Scientist: The target is a WXG100 family type VII secretion target from Mycobacteroides, or possibly one domain of it: MDGRSDSGGVIRVRPEELHHSAAMLHEIAQDLKTAHGQAHGQLTDLLSEFGEGPARSMLAEHLSTWEEETRSHHEHLTGQAEFHTTMAHKFVEIDKL

The starting minibinder has 63 residues: MRFREVARAAVRILRNLIKSDKRIGRKLVRRGDRPSLYEPAFKVARPTTEAARSLARKLLSAA

A model of the two together, with the target as the first chain:
């Protein structure tokens, strides 16, 4: 089904492939957000159990950096998914004309 | 809860996250018939996994 090539065009992908890849990128972005959100929440709950000291400070610093990286990664994947959707719409518009 | 037990619990959470990141990364790699469509996304899996490993190592050495 997927993987069949279309021999035409400047880009060697079909609109159906772009819609599929956009859906997969959205799913992967959500999976990333969910997995990291769960880990961040569980680790945040553990912060108070370390007591004050270097280990708690280290964990808090790393958690903040990770949350920022996770947000950036999620936005990147979502942006790529939207780009694939936009490209698919452009190819469909060309076919209508 | 003793420090070592709390550190061990944190490491378990990080190891579970690393497993999830590997599963997510495998989804990206399995789209290999169109790698150029997923190339920007490949940058995601490796840095996230390494960050989790680095934190786990630091927690274990502090324990």
């Amino acid at each position: 089904m997927d993987g069949r090539s279309d021999s035409g065009g400047v880009i060697r992908v079909r609109p159906e492939e772009l819609h599929h890849s956009a859906a997969m990128l959205h799913e992967i972005a959500q999976d990333l957000k969910t997995a990291h959100g769960q880990a961040h929440g569980q680790l945040t709950d553990l912060l108070s159990e370390f007591g004050e000291g270097p280990a708690r400070s280290m964990l808090a610093e790393h958690l903040s950096t990770w949350e920022e990286e996770t947000r950036s990664h999620h936005e990147h994947l979502t942006g790529q998914a939207e780009f694939h959707t936009t490209m698919a719409h452009k190819f469909v518009e060309i076919d209508k004309l | 809860m003793r420090f070592r037990e709390v550190a061990r619990a944190a490491v378990r959470i990080l190891r579970n996250l690393i497993k999830s990141d590997k599963r997510i990364g495998r989804k990206l790699v399995r789209r290999g018939d169109r790698p150029s469509l997923y190339e920007p996304a490949f940058k995601v899996a490796r840095p996230t996994t390494e960050a989790a490993r680095s934190l786990a190592r630091k927690l274990l050495s502090a324990a």

Where do they meet?

Colleague: The binder's two helices and connecting loop lie along a mostly helical face of the target, from around its Val13 and His84 at one end to its Phe50 and Met58 at the other. All structures and effects here come from computation, not experiment. Each variant mutates the parent, meaning the best binder so far, and is compared with it.

Scientist: Take Ala51Arg, in the second helix, where alanine only grazes target Trp66 and Glu69. Is that a predicted gain, loss or wash?

Colleague: A large gain, and it becomes the parent. Arginine forms a salt bridge with target Glu69, so its length and positive charge probably put a nearby acid to use.

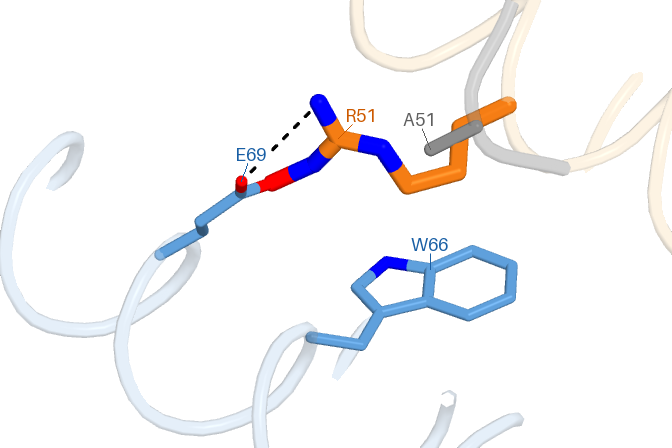
Ala51Arg beside target Trp66 and Glu69, with the old side chain gray, the new one orange and target residues blue. Each close-up shows one of several predicted models, with close polar atoms joined by dashes; the text follows the consensus of the predictions, so the two can differ.

Scientist: Next is Phe3Leu/Leu17Tyr/Pro47Ala. In the first helix, Phe3 touches target Phe50 and Ala55, and Leu17 touches target Ala35, His36, Ala39 and Trp66. Pro47, in the second, has no steady partner. Does the modelled complex tighten or loosen?

Colleague: It tightens, and all three mutations carry forward. Leu3 keeps only target Phe50, Tyr17 keeps leucine's partners, and Ala47 brushes target His73. Binder Asp21 and Thr48 lose hold of target His36. Removing a proline may steady the helix, but no mutation can be credited individually.

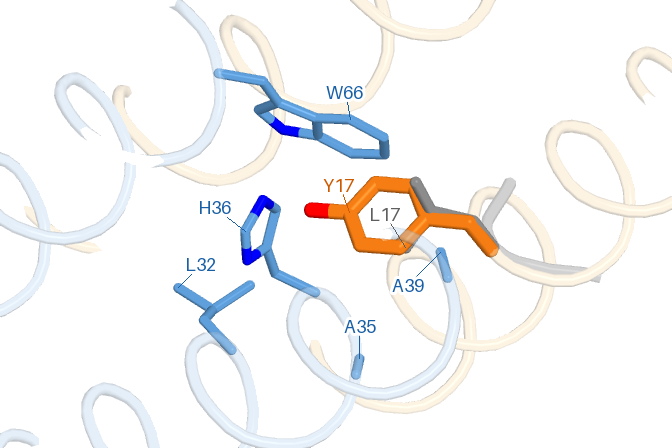
Leu17Tyr with target Leu32, Ala35, His36, Ala39 and Trp66.

Scientist: Tyr38, in the second helix, rests on target Ser21 and Met24. Is predicted binding enhanced by Tyr38Trp?

Colleague: No, greatly diminished. Tryptophan also reaches target Leu25, but binder Leu37 loses target Val13. The larger ring may displace its neighbor.

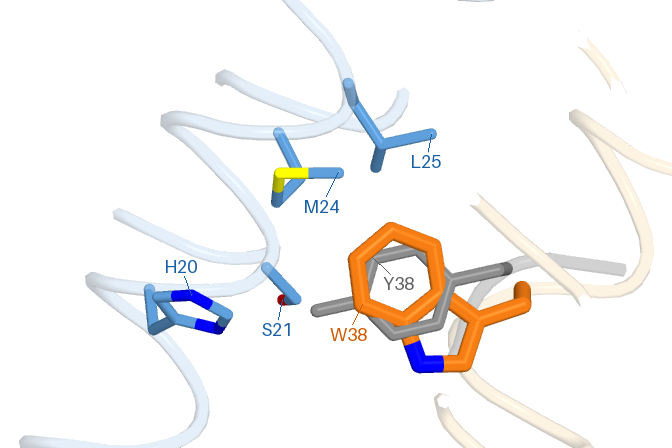
Tyr38Trp with target His20, Ser21, Met24 and Leu25.

Scientist: Consider Leu37Met/Val44His/Ala62Glu, all in the second helix. Leu37 contacts target Val13, Ser21 and His84, Val44 target His73 and Leu77, and Ala62 target Ala55. Gain, loss or wash?

Colleague: A large predicted loss. Met37 retains only target His84, His44 hydrogen-bonds to target His73 but leaves Leu77, and Glu62 stays on target Ala55. The binder's Arg34 also loses its bonds to target Arg12 and Glu17. That end seems to come loose, though the blame can't be divided.

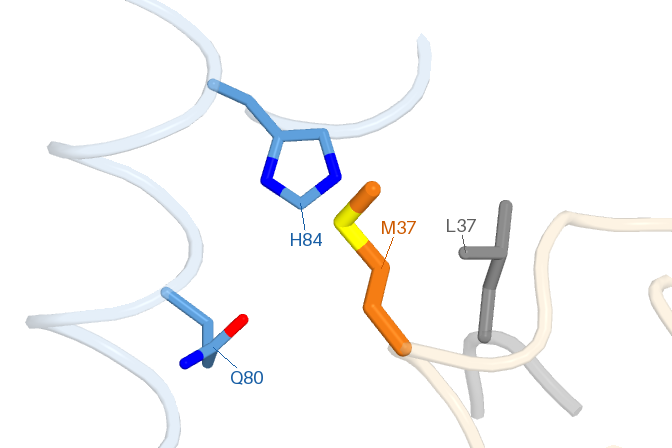
Leu37Met near target Gln80 and His84, with the old binder laid onto the new pose.

Scientist: Ala10, in the first helix, lightly touches target Leu43, Leu46 and Phe50. Does Ala10Pro tighten or loosen the model?

Colleague: It loosens it. Proline sits against target Leu46 and Phe50, but binder Val6, Leu37 and Leu59 each lose a partner. Proline cannot donate a backbone hydrogen bond and may distort the helix.

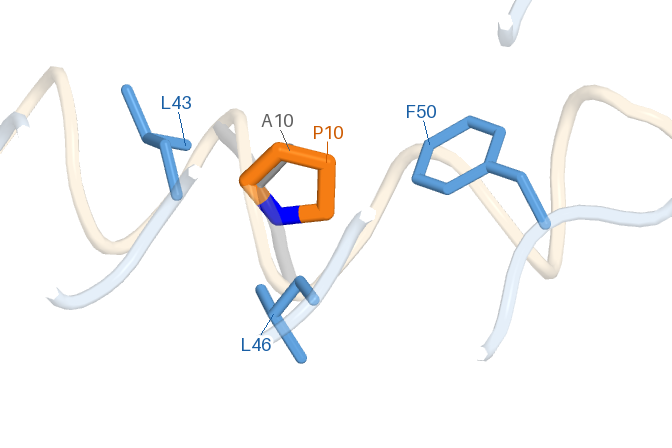
Ala10Pro with target Leu43, Leu46 and Phe50.

Scientist: Binder Leu59, late in the second helix, lies on target Phe50 and Met58. Does Leu59Met enhance predicted binding?

Colleague: No, it's essentially unaltered, so leucine stays. Methionine keeps both partners and adds the target's own Leu59. One hydrophobic chain apparently stands in for another.

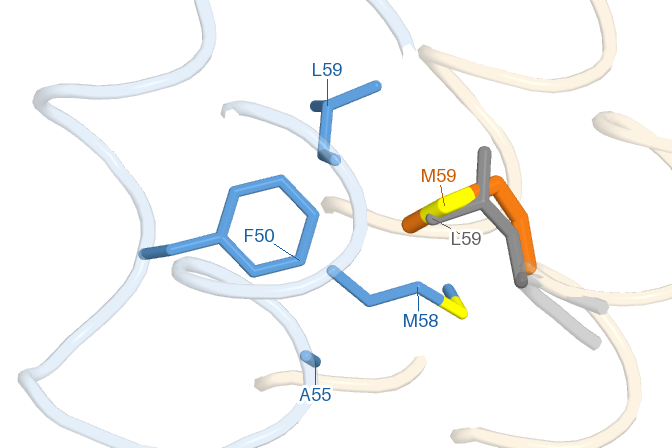
Leu59Met with target Phe50, Ala55, Met58 and Leu59.

Scientist: Now Val6Ala/Tyr17Leu/Arg34Asn. Val6, in the first helix, meets target Leu46, Glu49 and Phe50, and Tyr17 covers target Ala35, His36, Ala39 and Trp66. Arg34, in the loop, hydrogen-bonds to the backbone of target Arg12 and salt-bridges target Glu17. Gain, loss or wash?

Colleague: A predicted wash, and the parent stands. Ala6 drops target Leu46, Leu17 keeps tyrosine's partners, and Asn34 has none that lasts. New contacts from binder Met1, Ala41 and Thr48 may compensate, but neither the tyrosine nor the loop's salt bridge looks indispensable.

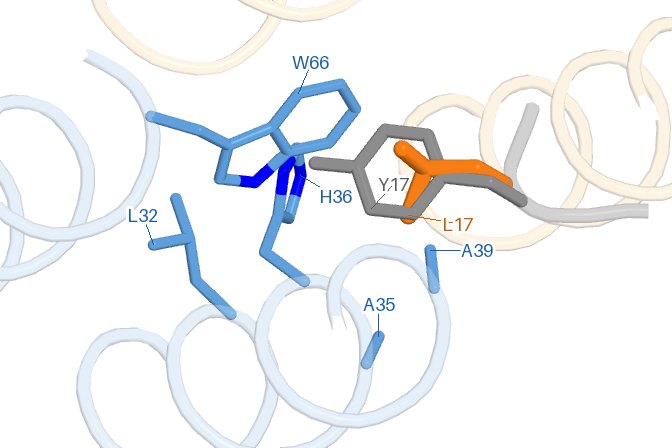
Tyr17Leu with target Leu32, Ala35, His36, Ala39 and Trp66.

Scientist: What about Ile13Gln/Leu28Tyr/Ala47Gly? In the first helix, Ile13 lies against target Ala39, Gln42 and Leu43, and Leu28 against target Ile28. Ala47 skims target His73. Tighter or looser?

Colleague: Much looser by prediction, with no reliable placement of the binder and so no contacts to read. A polar group on a greasy patch, a bulky ring and a helix-weakening glycine are all possible causes.

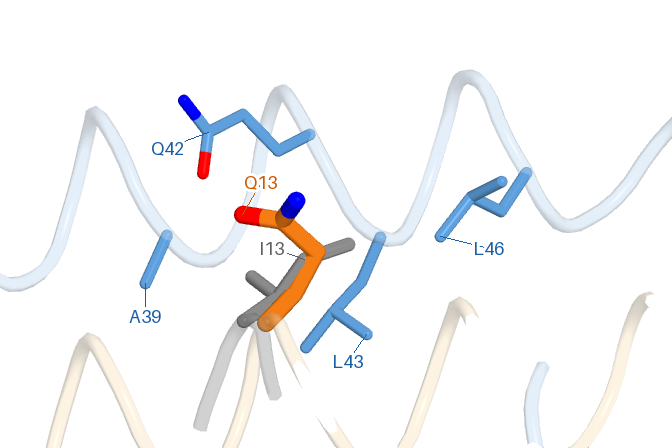
Ile13Gln with target Ala39, Gln42, Leu43 and Leu46.

Scientist: Is predicted binding enhanced by Ile13Tyr alone, at that same patch?

Colleague: No, diminished. Tyrosine keeps target Gln42 and Leu43 but trades Ala39 for Leu46. A compact aliphatic side chain probably fits this surface better.

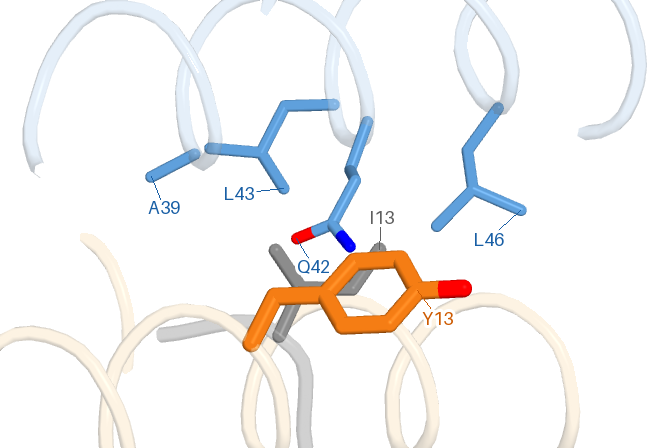
Ile13Tyr with target Ala39, Gln42, Leu43 and Leu46.

Scientist: Quick check on Leu37Ala, which shortens the side chain touching target Val13, Ser21 and His84: gain, loss or wash?

Colleague: A predicted loss. Alanine just grazes target Leu25 and His84, and binder Arg34 again loses its bonds to the target. Leucine's bulk may help seat the adjoining loop in this parent.

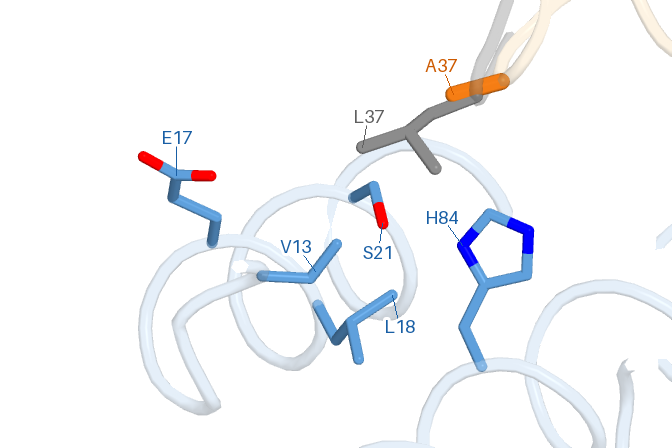
Leu37Ala with target Val13, Glu17, Leu18, Ser21 and His84.

Scientist: Ser20, in the first helix, hardly reaches target Ala35. Does Ser20Gln tighten or loosen the modelled complex?

Colleague: Neither, so serine stays. Glutamine makes fuller contact with target Ala35, but a polar chain against one methyl group probably adds little.

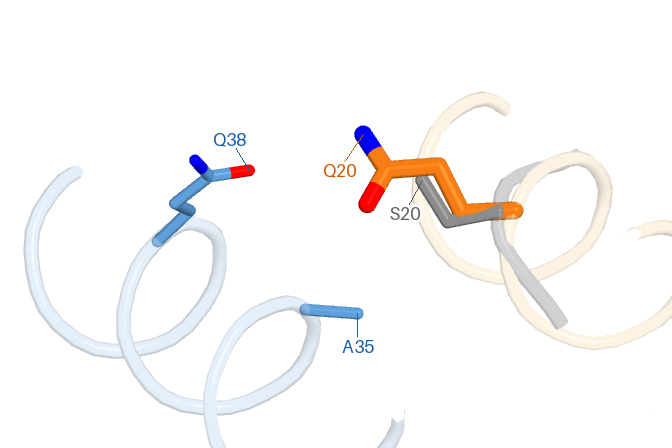
Ser20Gln with target Ala35 and Gln38.

Scientist: Back to binder Leu59, on target Phe50 and Met58. Does Leu59Gln enhance predicted binding?

Colleague: No, it's greatly diminished. Glutamine loses both partners and touches only target Leu59. Since the similarly sized methionine is tolerated, the polar amide is the likely problem among these hydrophobic residues.

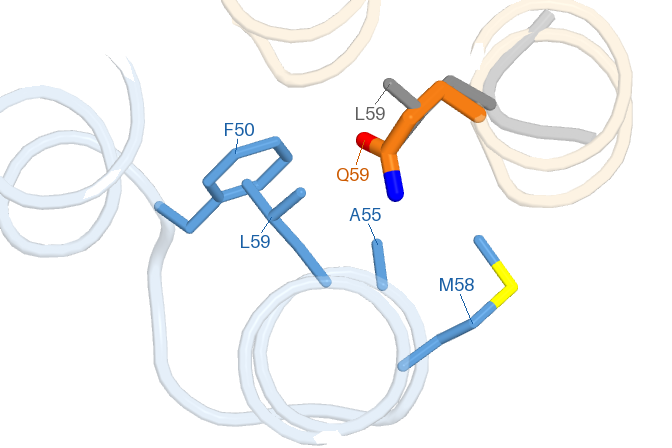
Leu59Gln with target Phe50, Ala55, Met58 and Leu59.

Scientist: Then Ile24Leu/Leu55Phe/Leu59Asn. Ile24, in the first helix, contacts target Ile28 and Asp31. In the second, Leu55 contacts target Leu59 and His62, and binder Leu59 has target Phe50 and Met58. Gain, loss or wash?

Colleague: A large predicted loss, and the binder's position is too uncertain to assign contacts. Another amide at 59 is suspect, given glutamine's result, but the other mutations may contribute.

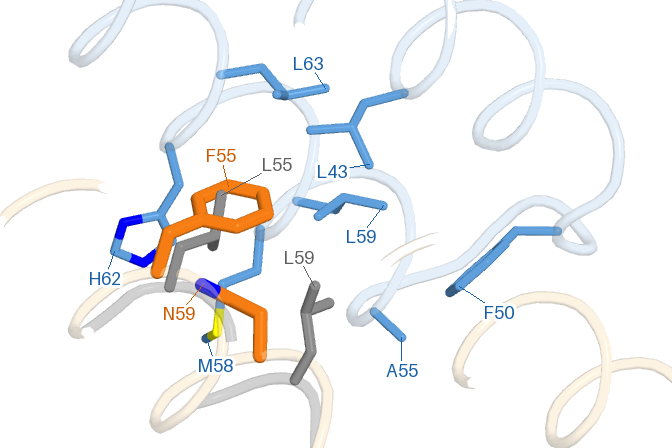
Leu55Phe and Leu59Asn with target Leu43, Phe50, Ala55, Met58, Leu59, His62 and Leu63.

Scientist: In Val6Ala/Leu28Met/Leu37Ala, the valine starts on target Leu46, Glu49 and Phe50, Leu28 on target Ile28, and Leu37 on target Val13, Ser21 and His84. Does the model tighten or loosen?

Colleague: Neither, and the parent is kept. Ala6 loses target Leu46, Met28 stays on target Ile28, Ala37 makes only glancing contacts, and binder Arg34 lets go of the target. Leu37Ala alone is unfavorable, so the other mutations may offset it, though the contacts don't show how.

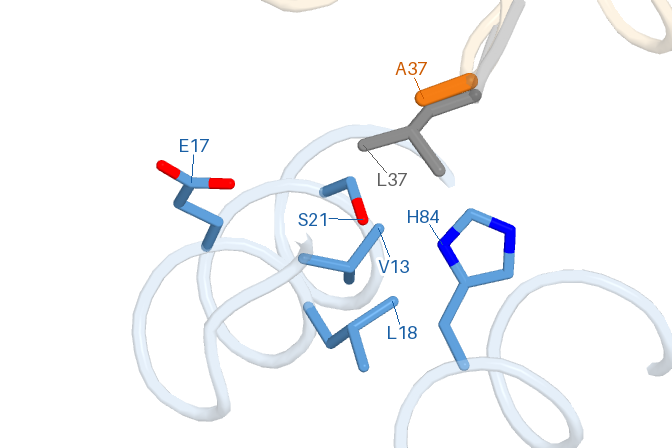
Leu37Ala with target Val13, Glu17, Leu18, Ser21 and His84.

Scientist: Is predicted binding enhanced by Ala10Ile, where alanine skims target Leu43, Leu46 and Phe50?

Colleague: No, diminished. Isoleucine presses on target Leu43 and Phe50, but binder Lys58 loses target Met58 and binder Leu59 loses target Phe50. Proline also costs that last contact, suggesting that anything much larger than alanine crowds the second helix away.

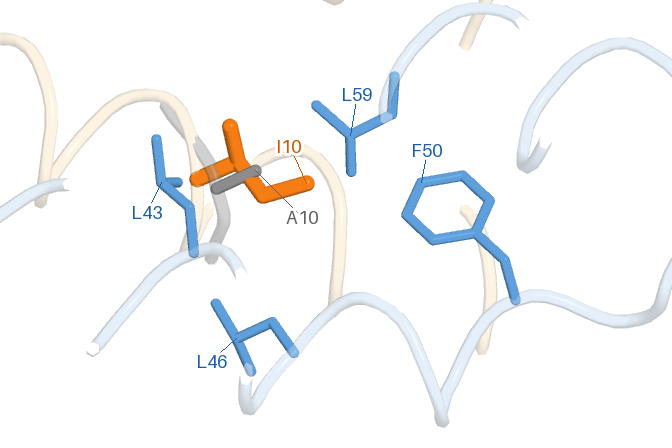
Ala10Ile with target Leu43, Leu46, Phe50 and Leu59.

Scientist: Leu28Ile changes only the branching of the residue facing target Ile28. Gain, loss or wash?

Colleague: A predicted gain, making this the parent. The direct partner is unchanged, while binder Ala41 now reaches target Ile28 and binder Leu37 reaches target Leu18. The new shape may let the second helix settle closer.

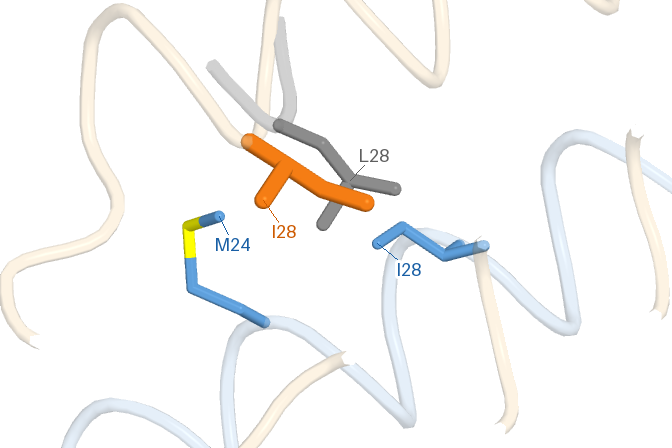
Leu28Ile with target Met24 and Ile28.

Scientist: Binder Leu55 sits on target Leu59 and His62. Does Leu55Tyr tighten or loosen the modelled complex?

Colleague: It loosens it. Yet tyrosine adds target Leu43, Leu63 and Trp66, and hydrogen-bonds to the backbone of target Leu59. Binder Leu37 loses target Leu18 and binder Ala62 loses target Ala55, so the ring may be shifting the whole helix. More local contact needn't mean a better fit.

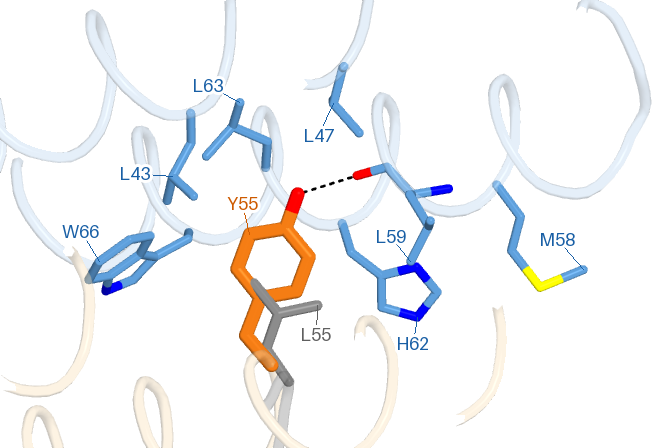
Leu55Tyr with target Leu43, Leu47, Met58, Leu59, His62, Leu63 and Trp66.

Scientist: Leu37 now touches target Val13, Glu17, Leu18, Ser21 and His84. Is predicted binding enhanced by Leu37His?

Colleague: No, essentially unaltered, so leucine remains. Histidine gives up target Val13, keeps the others and hydrogen-bonds to target Ser21. This partly polar site seems to accept either side chain.

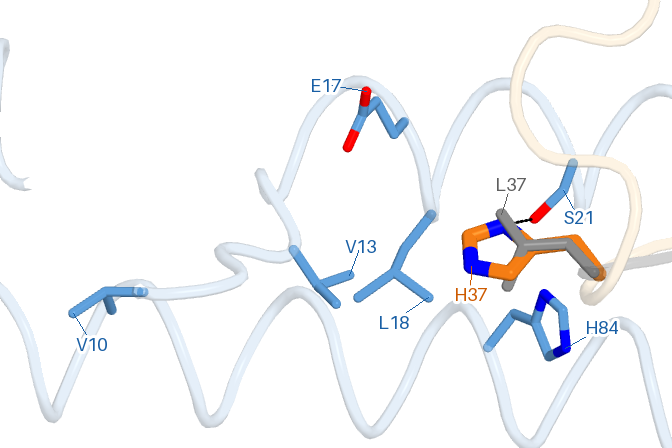
Leu37His with target Val10, Val13, Glu17, Leu18, Ser21 and His84.

Scientist: Which design comes out best overall?

Colleague: The one carrying Phe3Leu/Leu17Tyr/Leu28Ile/Pro47Ala/Ala51Arg. It has a confidently modelled interface and is predicted to bind far better than the start: MRLREVARAAVRILRNYIKSDKRIGRKIVRRGDRPSLYEPAFKVARATTERARSLARKLLSAA

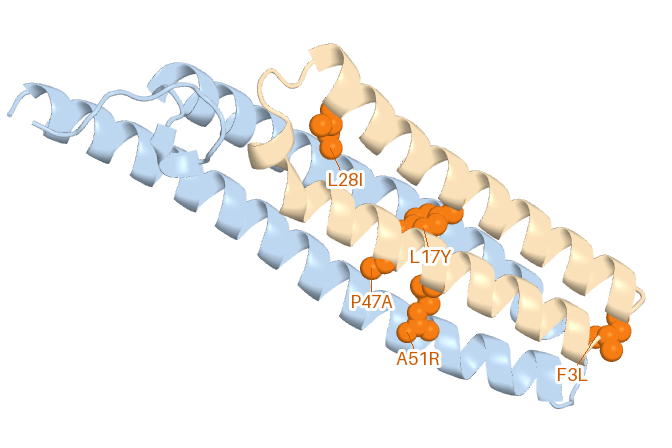
The whole final complex, with the target pale blue, the binder pale orange and side chains that differ from the start as orange spheres.

Scientist: So what does this target want from a binder?

Colleague: The predictions favor closely fitted hydrophobic packing plus a well-placed charge. Arginine at binder position 51, pairing with target Glu69, gives the clearest benefit. They favor isoleucine at 13 against target Ala39 and Leu43, isoleucine at 28 against target Ile28, leucine at 55 against target Leu59 and His62, and leucine or methionine at 59 against target Phe50 and Met58.

Position 10 does best as a small alanine and 38 as tyrosine. Position 37 takes leucine or histidine beside target Ser21 and His84, while 17 appears to accept tyrosine or leucine beside target Trp66.

The predictions disfavor proline or isoleucine at 10, a polar amide at 59, alanine at 37 on its own, and bulkier aromatics at 13, 38 and 55, even when those rings reach more of the target.